The target is the UreE urease accessory N-terminal domain-containing protein from Acidiplasma cupricumulans.

Target sequence: MIKFDKKVNNNEKIKNIRDVKVNRQDTMRGRIRLEDVDNEEIIIDLPRGQIINNGDIFGPTSNGTFYRINIMPEPVIKVTIETNGTEKDYENFLTLGYNLGNHHMEVLIEGRYAYVTTGIGVKNVNDILKKIPVPIVTQLENRVISTIATGYHAGEDKE

Starting minibinder sequence: SIIEEIEKAAEYLRQEGPEKFSDEEMMELESMLVDAMQKVNEGDDEEAREIVDEAIEILNRLMNQ

Co-folded model of the target and the binder:
């Protein structure tokens, strides 16, 4: 059993790198179990407050292998506001963000978009979105989600 | 690819569905498309294909009532 507790910081000439597919849920606590090519158990267990991001590199094992995290994509609802170029647009985006947080939605925010995960069921996501009093535009998308801005997860942190 | 087919079907459903399908039908079809997408992500392409084909069959049946 080999444990890694920090990311590889220097990406000089890494020759022996293996991509490892992981579920986003496995990355949320900064801890992942992997199997080495020699059937040795590998544990990534980062210090409190650090998360595993897509593309993070760990290693090497005793045989010189490095592991690159490849977070599997997942179905998400890509959400934004239909804008008209007035100050109402700002109010609408703030209202969207407030409501997503108030309903404890798991979201990735990038630019004008909130990518809402569908772990609670796509029907439940859509039911919540319908109730938000702003001109929402949505699209189903298959996307890697590596960082989550969520309403509440304080009880899951290590102390 | 299967993902592109799923995304196109979801877009069709969003654009045309409100005029043509009940809310219940819309939710069921979208859930099937999400399930298929998850199967592709898990490497279960054969099962994903079966779900997509079933969703398309349902869409065609509803369109032809």
């Amino acid at each position: 059993m080999i444990k890694f507790d920090k990311k590889v910081n220097n990406n000089e000439k890494i020759k022996n790198i293996r991509d490892v597919k992981v579920n986003r849920q496995d990355t949320m606590r900064g801890r992942i179990r992997l199997e080495d090519v020699d059937n040795e158990e590998i544990i990534i267990d980062l210090p409190r407050g650090q998360i595993i991001n897509n593309g993070d590199i760990f290693g090497p094992t005793s045989n010189g292998t490095f592991y690159r995290i490849n977070i599997m994509p997942e179905p998400v609802i890509k959400v934004t506001i239909e804008t008209n170029g007035t100050e109402k647009d700002y109010e609408n985006f703030l209202t969207l963000g407030y409501n997503l947080g108030n309903h404890h939605m798991e979201v990735l925010i990038e630019g004008r978009y909130a990518y809402v995960t569908t772990g609670i069921g796509v029907k439940n996501v859509n039911d919540i979105l319908k109730k938000i009093p702003v001109p929402i535009v949505t699209q189903l998308e298959n996307r890697v989600i590596s960082t989550i801005a969520t309403g509440y997860h304080a009880g899951e942190d290590k102390e | 690819s299967i993902i592109e087919e799923i995304e196109k079907a979801a877009e069709y459903l969003r654009q045309e569905g409100p005029e043509k399908f009940s809310d219940e039908e819309m939710m069921e079809l979208e859930s099937m498309l999400v399930d298929a997408m998850q199967k592709v992500n898990e490497g279960d392409d054969e099962e994903a294909r079966e779900i997509v084909d079933e969703a398309i069959e349902i869409l065609n049946r509803l369109m032809n009532q």

Every structure and binding outcome described here comes from computational prediction rather than measurement.

What happens when the starting binder, our first baseline, receives Ile3Glu + Glu30Leu + Gln38Arg? Ile3 rests on the target's Asn142, Glu30 lies against its Val122 and hydrogen-bonds to Asn126, and Gln38 meets its Pro75. The variant is predicted to bind far worse, with no reliable placement on the target. Leucine cannot make Glu30's hydrogen bond, but any of the mutations could contribute.

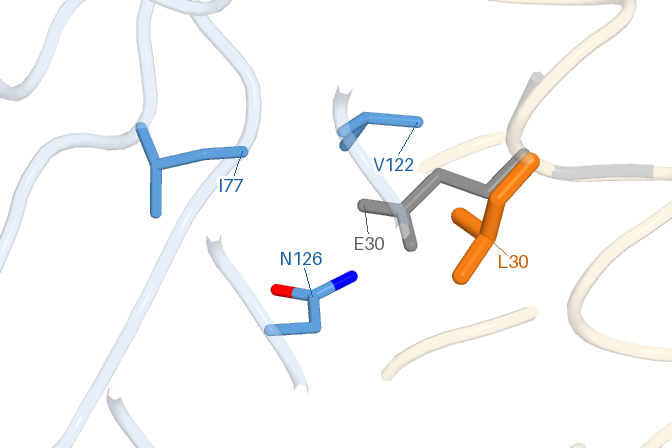
Glu30Leu is overlaid on the baseline's pose near target Ile77, Val122 and Asn126, with the old side chain gray, the new one orange and target residues blue. Throughout, dashed lines are the polar contacts of just the one model drawn; a bond that most other predictions lack is treated as absent in the text.

How about Met37Asp alone? The binder's Met37 stretches across target Pro75, Leu140, Glu141 and Asn142. This mutation is computed to be strongly unfavorable, and the binding mode becomes uncertain. A short, charged aspartate probably cannot cover the proline and leucine as methionine does, and nearby target glutamates may repel it.

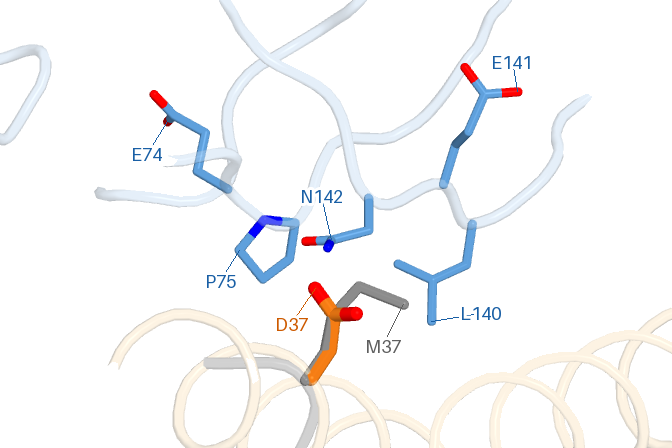
Met37Asp is overlaid on the baseline's pose near target Pro75, Leu140, Glu141 and Asn142.

What does Glu30Lys + Leu33Tyr + Met37Leu do? Besides the two interface positions just discussed, it changes Leu33, which only grazes target Leu140. Predicted binding falls sharply, leaving no dependable arrangement. Position 37 stays hydrophobic, but its new branching, the reversed charge at 30 and the added bulk at 33 cannot be judged separately.

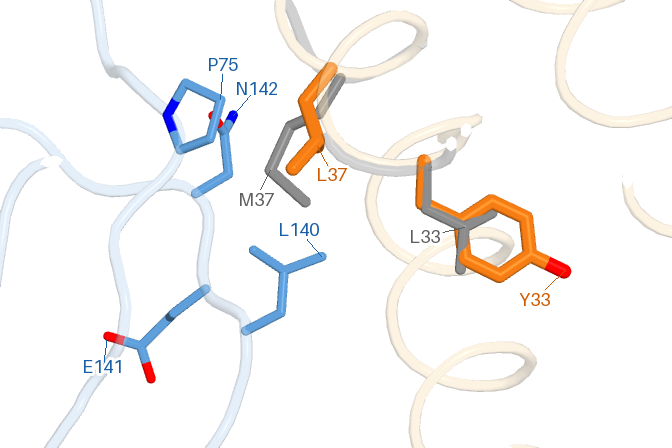
Met37Leu and Leu33Tyr are overlaid on the baseline's pose near target Pro75, Leu140, Glu141 and Asn142.

Where does Asp23Asn + Glu30Ala + Leu33Phe lead? Asp23 brushes target Lys130, Glu30 engages target Val122 and Asn126, and Leu33 borders target Leu140. The combination is predicted to diminish binding greatly, again without a credible complex. Alanine gives up Glu30's reach and phenylalanine may crowd the interface, though neither is tested alone.

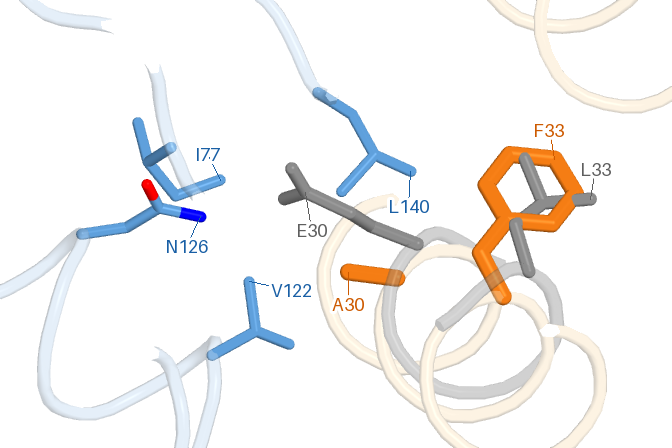
Glu30Ala and Leu33Phe are overlaid on the baseline's pose near target Ile77, Val122, Asn126 and Leu140.

What should we expect from Ser31Thr + Asn41Phe? Ser31 skims target Val122, while Asn41 sits against target Pro73 and hydrogen-bonds to its backbone and to Asn142. This pair is computed to be highly unfavorable, and its position on the target is unresolved. Phenylalanine can supply neither of those hydrogen bonds, making it the likelier cause.

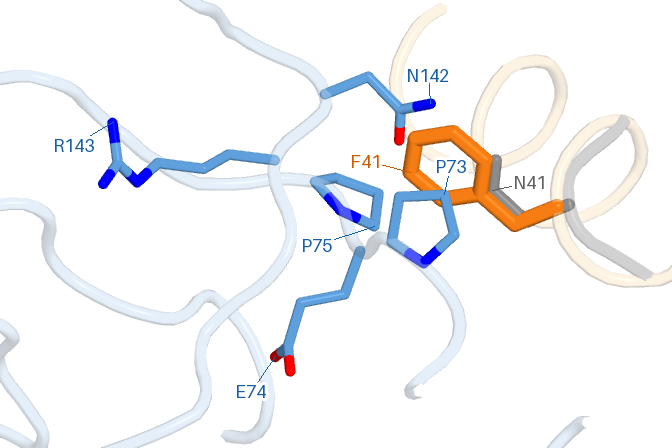
Asn41Phe is overlaid on the baseline's pose near target Pro73, Glu74, Pro75 and Asn142.

How does the first helix respond to Glu7Phe + Ala10Ile? Glu7 lightly touches the target strand from Leu140 to Asn142, and Ala10 rests on Leu140. The variant is predicted to bind much worse. Phe7 meets target Glu141 and Ile10 keeps Leu140, but Ile3, Glu30 and Met37 lose their packing against target Asn142, Val122 and Glu141, respectively. The extra bulk may lever the binder out of position.

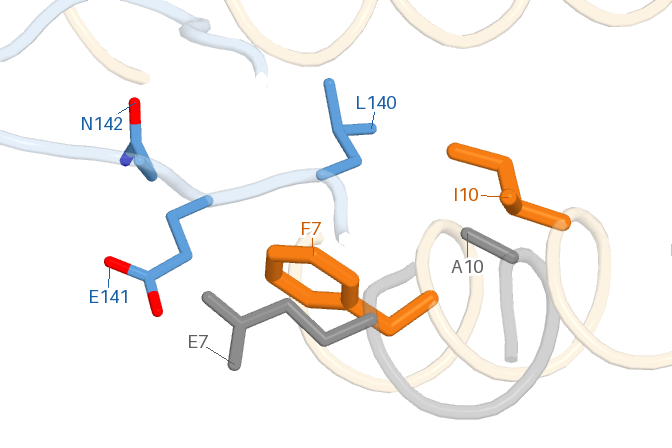
Glu7Phe and Ala10Ile are shown with target Leu140, Glu141 and Asn142.

And if the pairing is Ala10Ile + Ser31Glu? The original residues lie on target Leu140 and at the fringe of target Val122. A large drop in binding is predicted. Ile10 still contacts Leu140 and Glu31 just reaches target Lys123, while the binder's Arg14 loses its hydrogen bond to the backbone of target Thr138. Both Ile10 variants fare poorly, suggesting limited room there, although each carries another mutation.

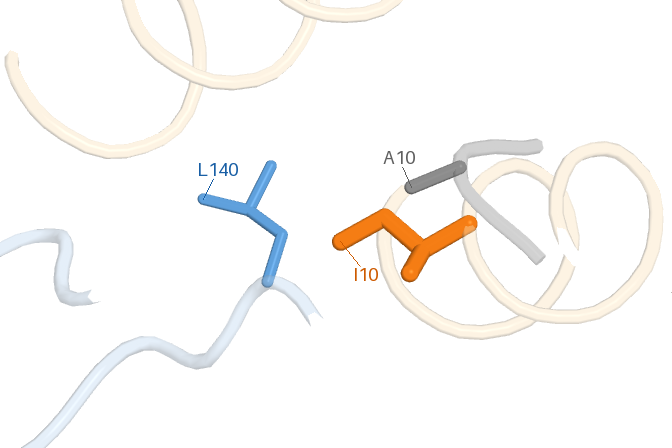
Ala10Ile is shown with target Leu140.

What is the effect of Gln38Arg by itself? Gln38 leans on target Pro75. Predicted binding is essentially unchanged, so the baseline stays. Arginine keeps the proline contact and hydrogen-bonds to both the backbone and side chain of target Thr118. Those bonds may only repay the cost of immobilizing a long side chain and displacing water.

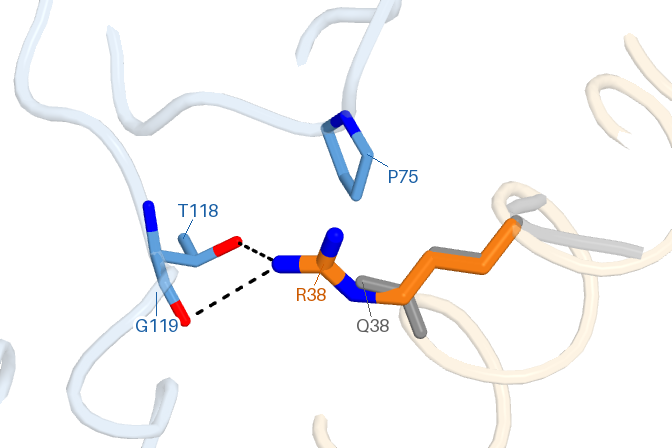
Gln38Arg is shown with target Pro75, Thr118 and Gly119.

What about Lys8Glu + Ser31Gln + Gln38Arg? Lys8 has no lasting target contact, Ser31 grazes target Val122, and Gln38 meets target Pro75. Together they are predicted to boost binding, and this variant becomes the baseline. Arg38 again bonds to target Thr118, Glu8 stays off the interface, and the longer Gln31 hydrogen-bonds to the backbone of target Val122. That bond is a plausible reason, but effects of Glu8 or of the combination remain possible.

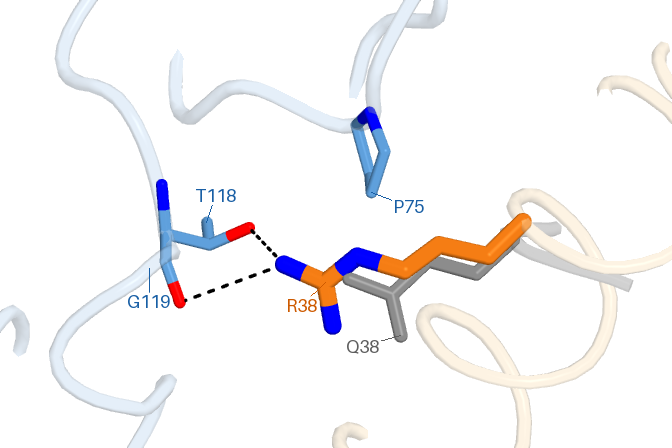
Gln38Arg is shown with target Pro75, Thr118 and Gly119.

How does this baseline take Arg14Trp + Asn41Tyr? Arg14 hydrogen-bonds to the backbone of target Thr138. Asn41 keeps its bonds to target Pro73 and Asn142, and here also touches target Met72 and makes a backbone hydrogen bond with Lys21. The result is computed to be very unfavorable, with no trustworthy docking. Bulky rings probably suit these polar sites poorly, consistent with the Phe41 variant, though the mutations are not separated.

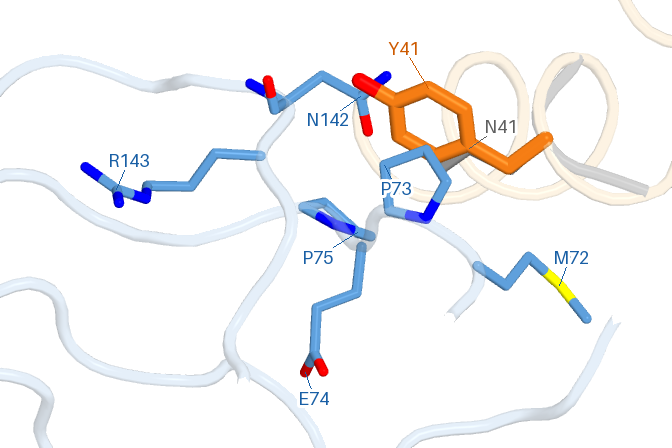
Asn41Tyr is overlaid on the baseline's pose near target Met72, Pro73, Pro75 and Asn142.

What follows from Ile3Ala? Near the binder's N terminus, Ile3 lies against target Asn142. The mutation is predicted to diminish binding. Alanine makes no persistent contact, and the binder's Arg14 trades its bond to target Thr138 for contact with Gln139. The larger side chain seems to help seat the first helix.

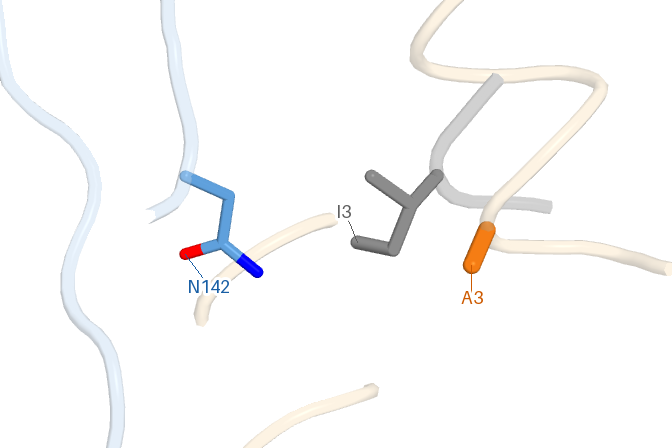
Ile3Ala is shown with target Asn142.

What would Glu7Leu do? Glu7 only brushes target Leu140, Glu141 and Asn142. This variant is predicted to bind better and takes over as the baseline. Leu7 settles on target Leu140, and the binder's Gln31 gains packing against target Val122, although Arg14's bond to target Thr138 drops out. Pairing two leucines likely buries nonpolar surface, while also removing a negative charge near target Glu141.

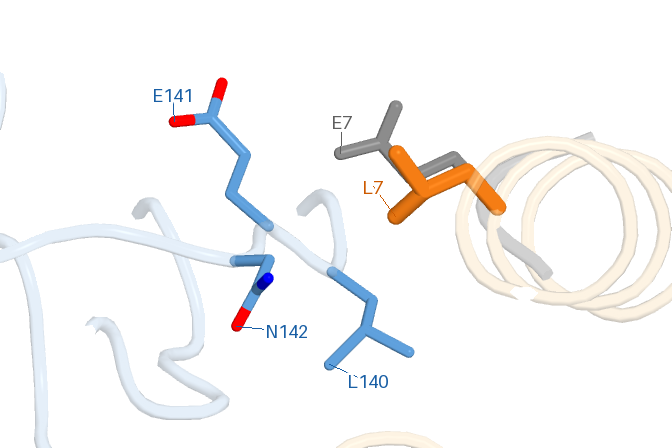
Glu7Leu is shown with target Leu140, Glu141 and Asn142.

Next door, what comes of Ile6Gln? Ile6 makes only glancing contact with target Leu140. The change is computed to be strongly unfavorable. Gln6 has no stable target contact, and the binder's Met37 loses target Glu141, while Asp23 gains a salt bridge to target Lys130. These shifts hardly explain so large an effect; isoleucine may support the binder's own core.

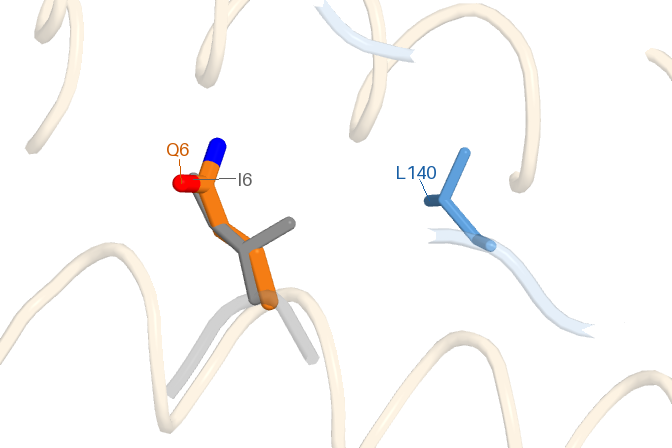
Ile6Gln is shown with target Leu140.

How does Asp23Gln + Glu30His + Gln31Asn fare? Asp23 has no regular partner in this baseline, while Glu30 and Gln31 both press on target Val122, hydrogen-bonding to target Asn126 and the Val122 backbone, respectively. Binding is predicted to be far worse. Gln23 merely skims target Lys130, His30 skims Val122, and Asn31 skims Val122 and Lys123. Both hydrogen bonds disappear, suggesting that polarity is insufficient without the proper reach and geometry.

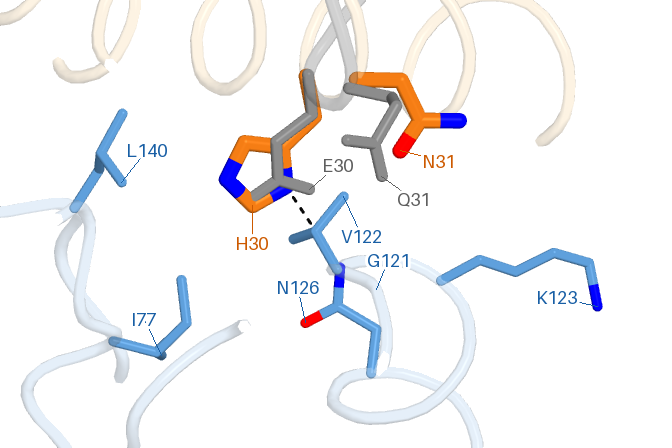
Glu30His and Gln31Asn are shown with target Val122, Lys123 and Asn126.

Back on the first helix, what does Leu7His bring? Leu7 nestles against target Leu140. Histidine is predicted to diminish binding. It only grazes target Leu140 through Asn142, and the binder's Ile3 loses target Asn142, although the salt bridge from Asp23 to target Lys130 appears. As with glutamate, a polar side chain seems a poorer partner for Leu140.

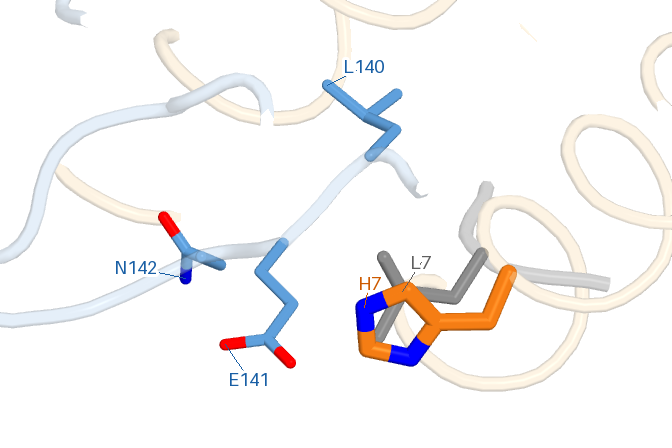
Leu7His is shown with target Leu140, Glu141 and Asn142.

What do we get from Met26Ala + Met27Asp? Met26 has no consistent target contact, while Met27 lies on target Lys123 and Asn126. The pair is computed to be favorable and is carried into the baseline. Ala26 stays clear of the target, while Asp27 keeps Lys123 and hydrogen-bonds to Asn126, despite the like charge of target Asp127 nearby. The binder's Asp23 forms its salt bridge with target Lys130, and Arg38 loses its bond to the target's Thr118 backbone. An acid plausibly suits this lysine-bearing helix, but Ala26 may share the credit.

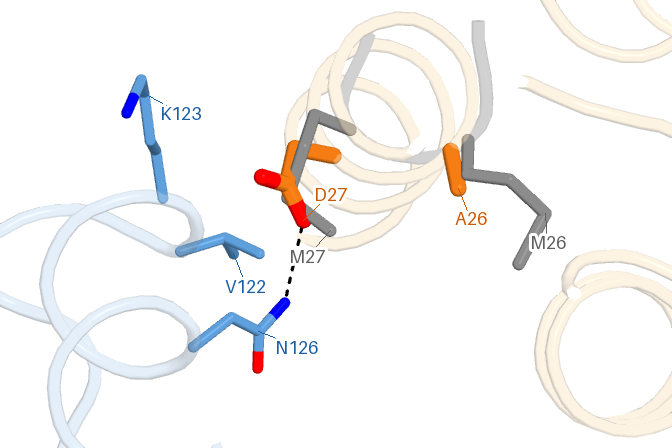
Met27Asp and Met26Ala are shown with target Val122, Lys123 and Asn126.

What happens with Glu11Ile? Glu11 just reaches target Gln139. The variant is predicted to bind worse. Ile11 finds no steady partner, although the binder's Arg38 regains its bond to the target's Thr118 backbone. The contacts explain little; an exposed, branched hydrophobic residue may suit this helix less well.

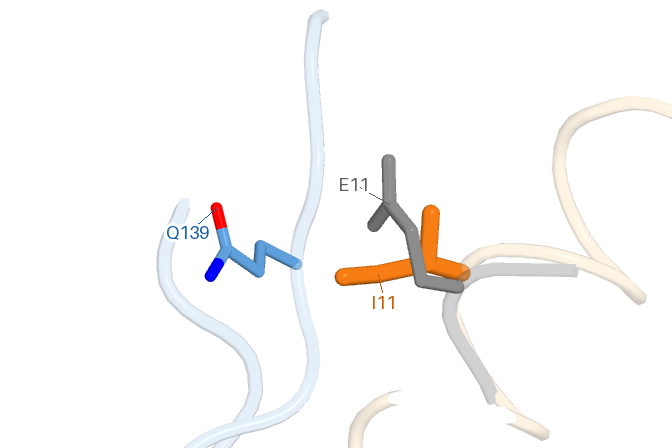
Glu11Ile is shown with target Gln139.

And Glu11Asp, at the same position bordering target Gln139? It is computed to be about neutral, and the baseline is retained. Asp11 still brushes Gln139, Arg38 recovers its bond to the target's Thr118 backbone, and Glu30 loses its bond to target Asn126. Polarity or charge appears to matter more than length at position 11.

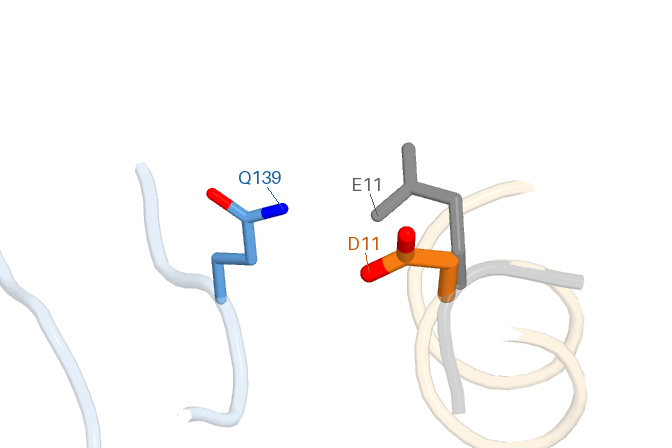
Glu11Asp is shown with target Gln139.

What results from Arg14Met + Asp27His + Met37Glu? In this baseline Arg14 touches target Thr138 and bonds to its backbone, Asp27 engages target Lys123 and Asn126, and Met37 spans target Pro75 and Leu140 through Asn142. The set is predicted to diminish binding severely, and no convincing complex emerges. An acid at 37 echoes Met37Asp, though the other mutations may add to the loss.

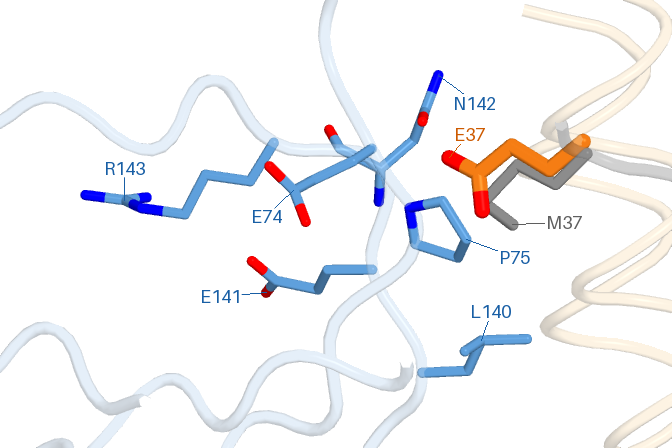
Met37Glu is overlaid on the baseline's pose near target Glu74, Pro75, Leu140 and Glu141.

The best design overall therefore carries Glu7Leu + Lys8Glu + Met26Ala + Met27Asp + Ser31Gln + Gln38Arg. It is predicted to bind far better than the starting design, with a confidently modelled interface.

Final sequence: SIIEEILEAAEYLRQEGPEKFSDEEADELEQMLVDAMRKVNEGDDEEAREIVDEAIEILNRLMNQ

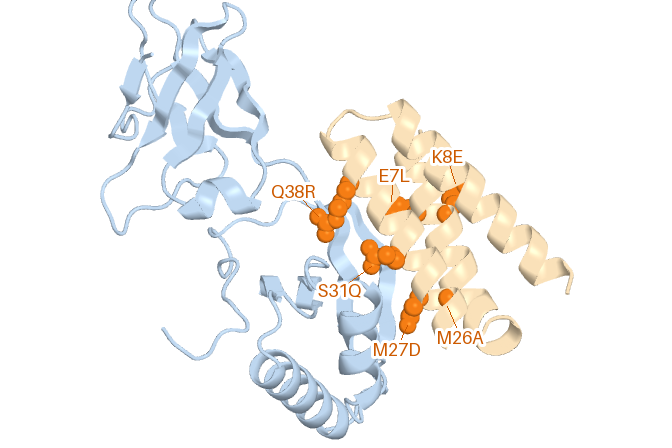
The final complex has the target in pale blue, the binder in pale orange and side chains that differ from the start as orange spheres.

So what does this target want from a binder? The predictions favor a nonpolar center over the target's Pro75, Val122 and Leu140, supplied by the binder's Val34 and Met37, with Leu7 and a small Ala10 beside Leu140. They also favor keeping Ile3 against target Asn142 and Ile6 in support.

Around that center, the predictions favor polar side chains that reach their partners. The binder's Asp23, Asp27, Glu30 and Gln31 line the target helix bearing Val122, Lys123, Asn126 and Lys130, while Asn41 bonds to target Pro73 and Asn142, and Arg14 to target Thr138. Arg38 is tolerated but shows no predicted gain alone, and position 11 accepts either acid.

The clearest things to avoid, by these predictions, are aspartate at 37, polar residues at 6 or 7, alanine at 3 and isoleucine at 11. Extra bulk at 10, aromatic rings at 14, 33 or 41, and replacement of Glu30 also look unfavorable, though that evidence comes only from combined mutations.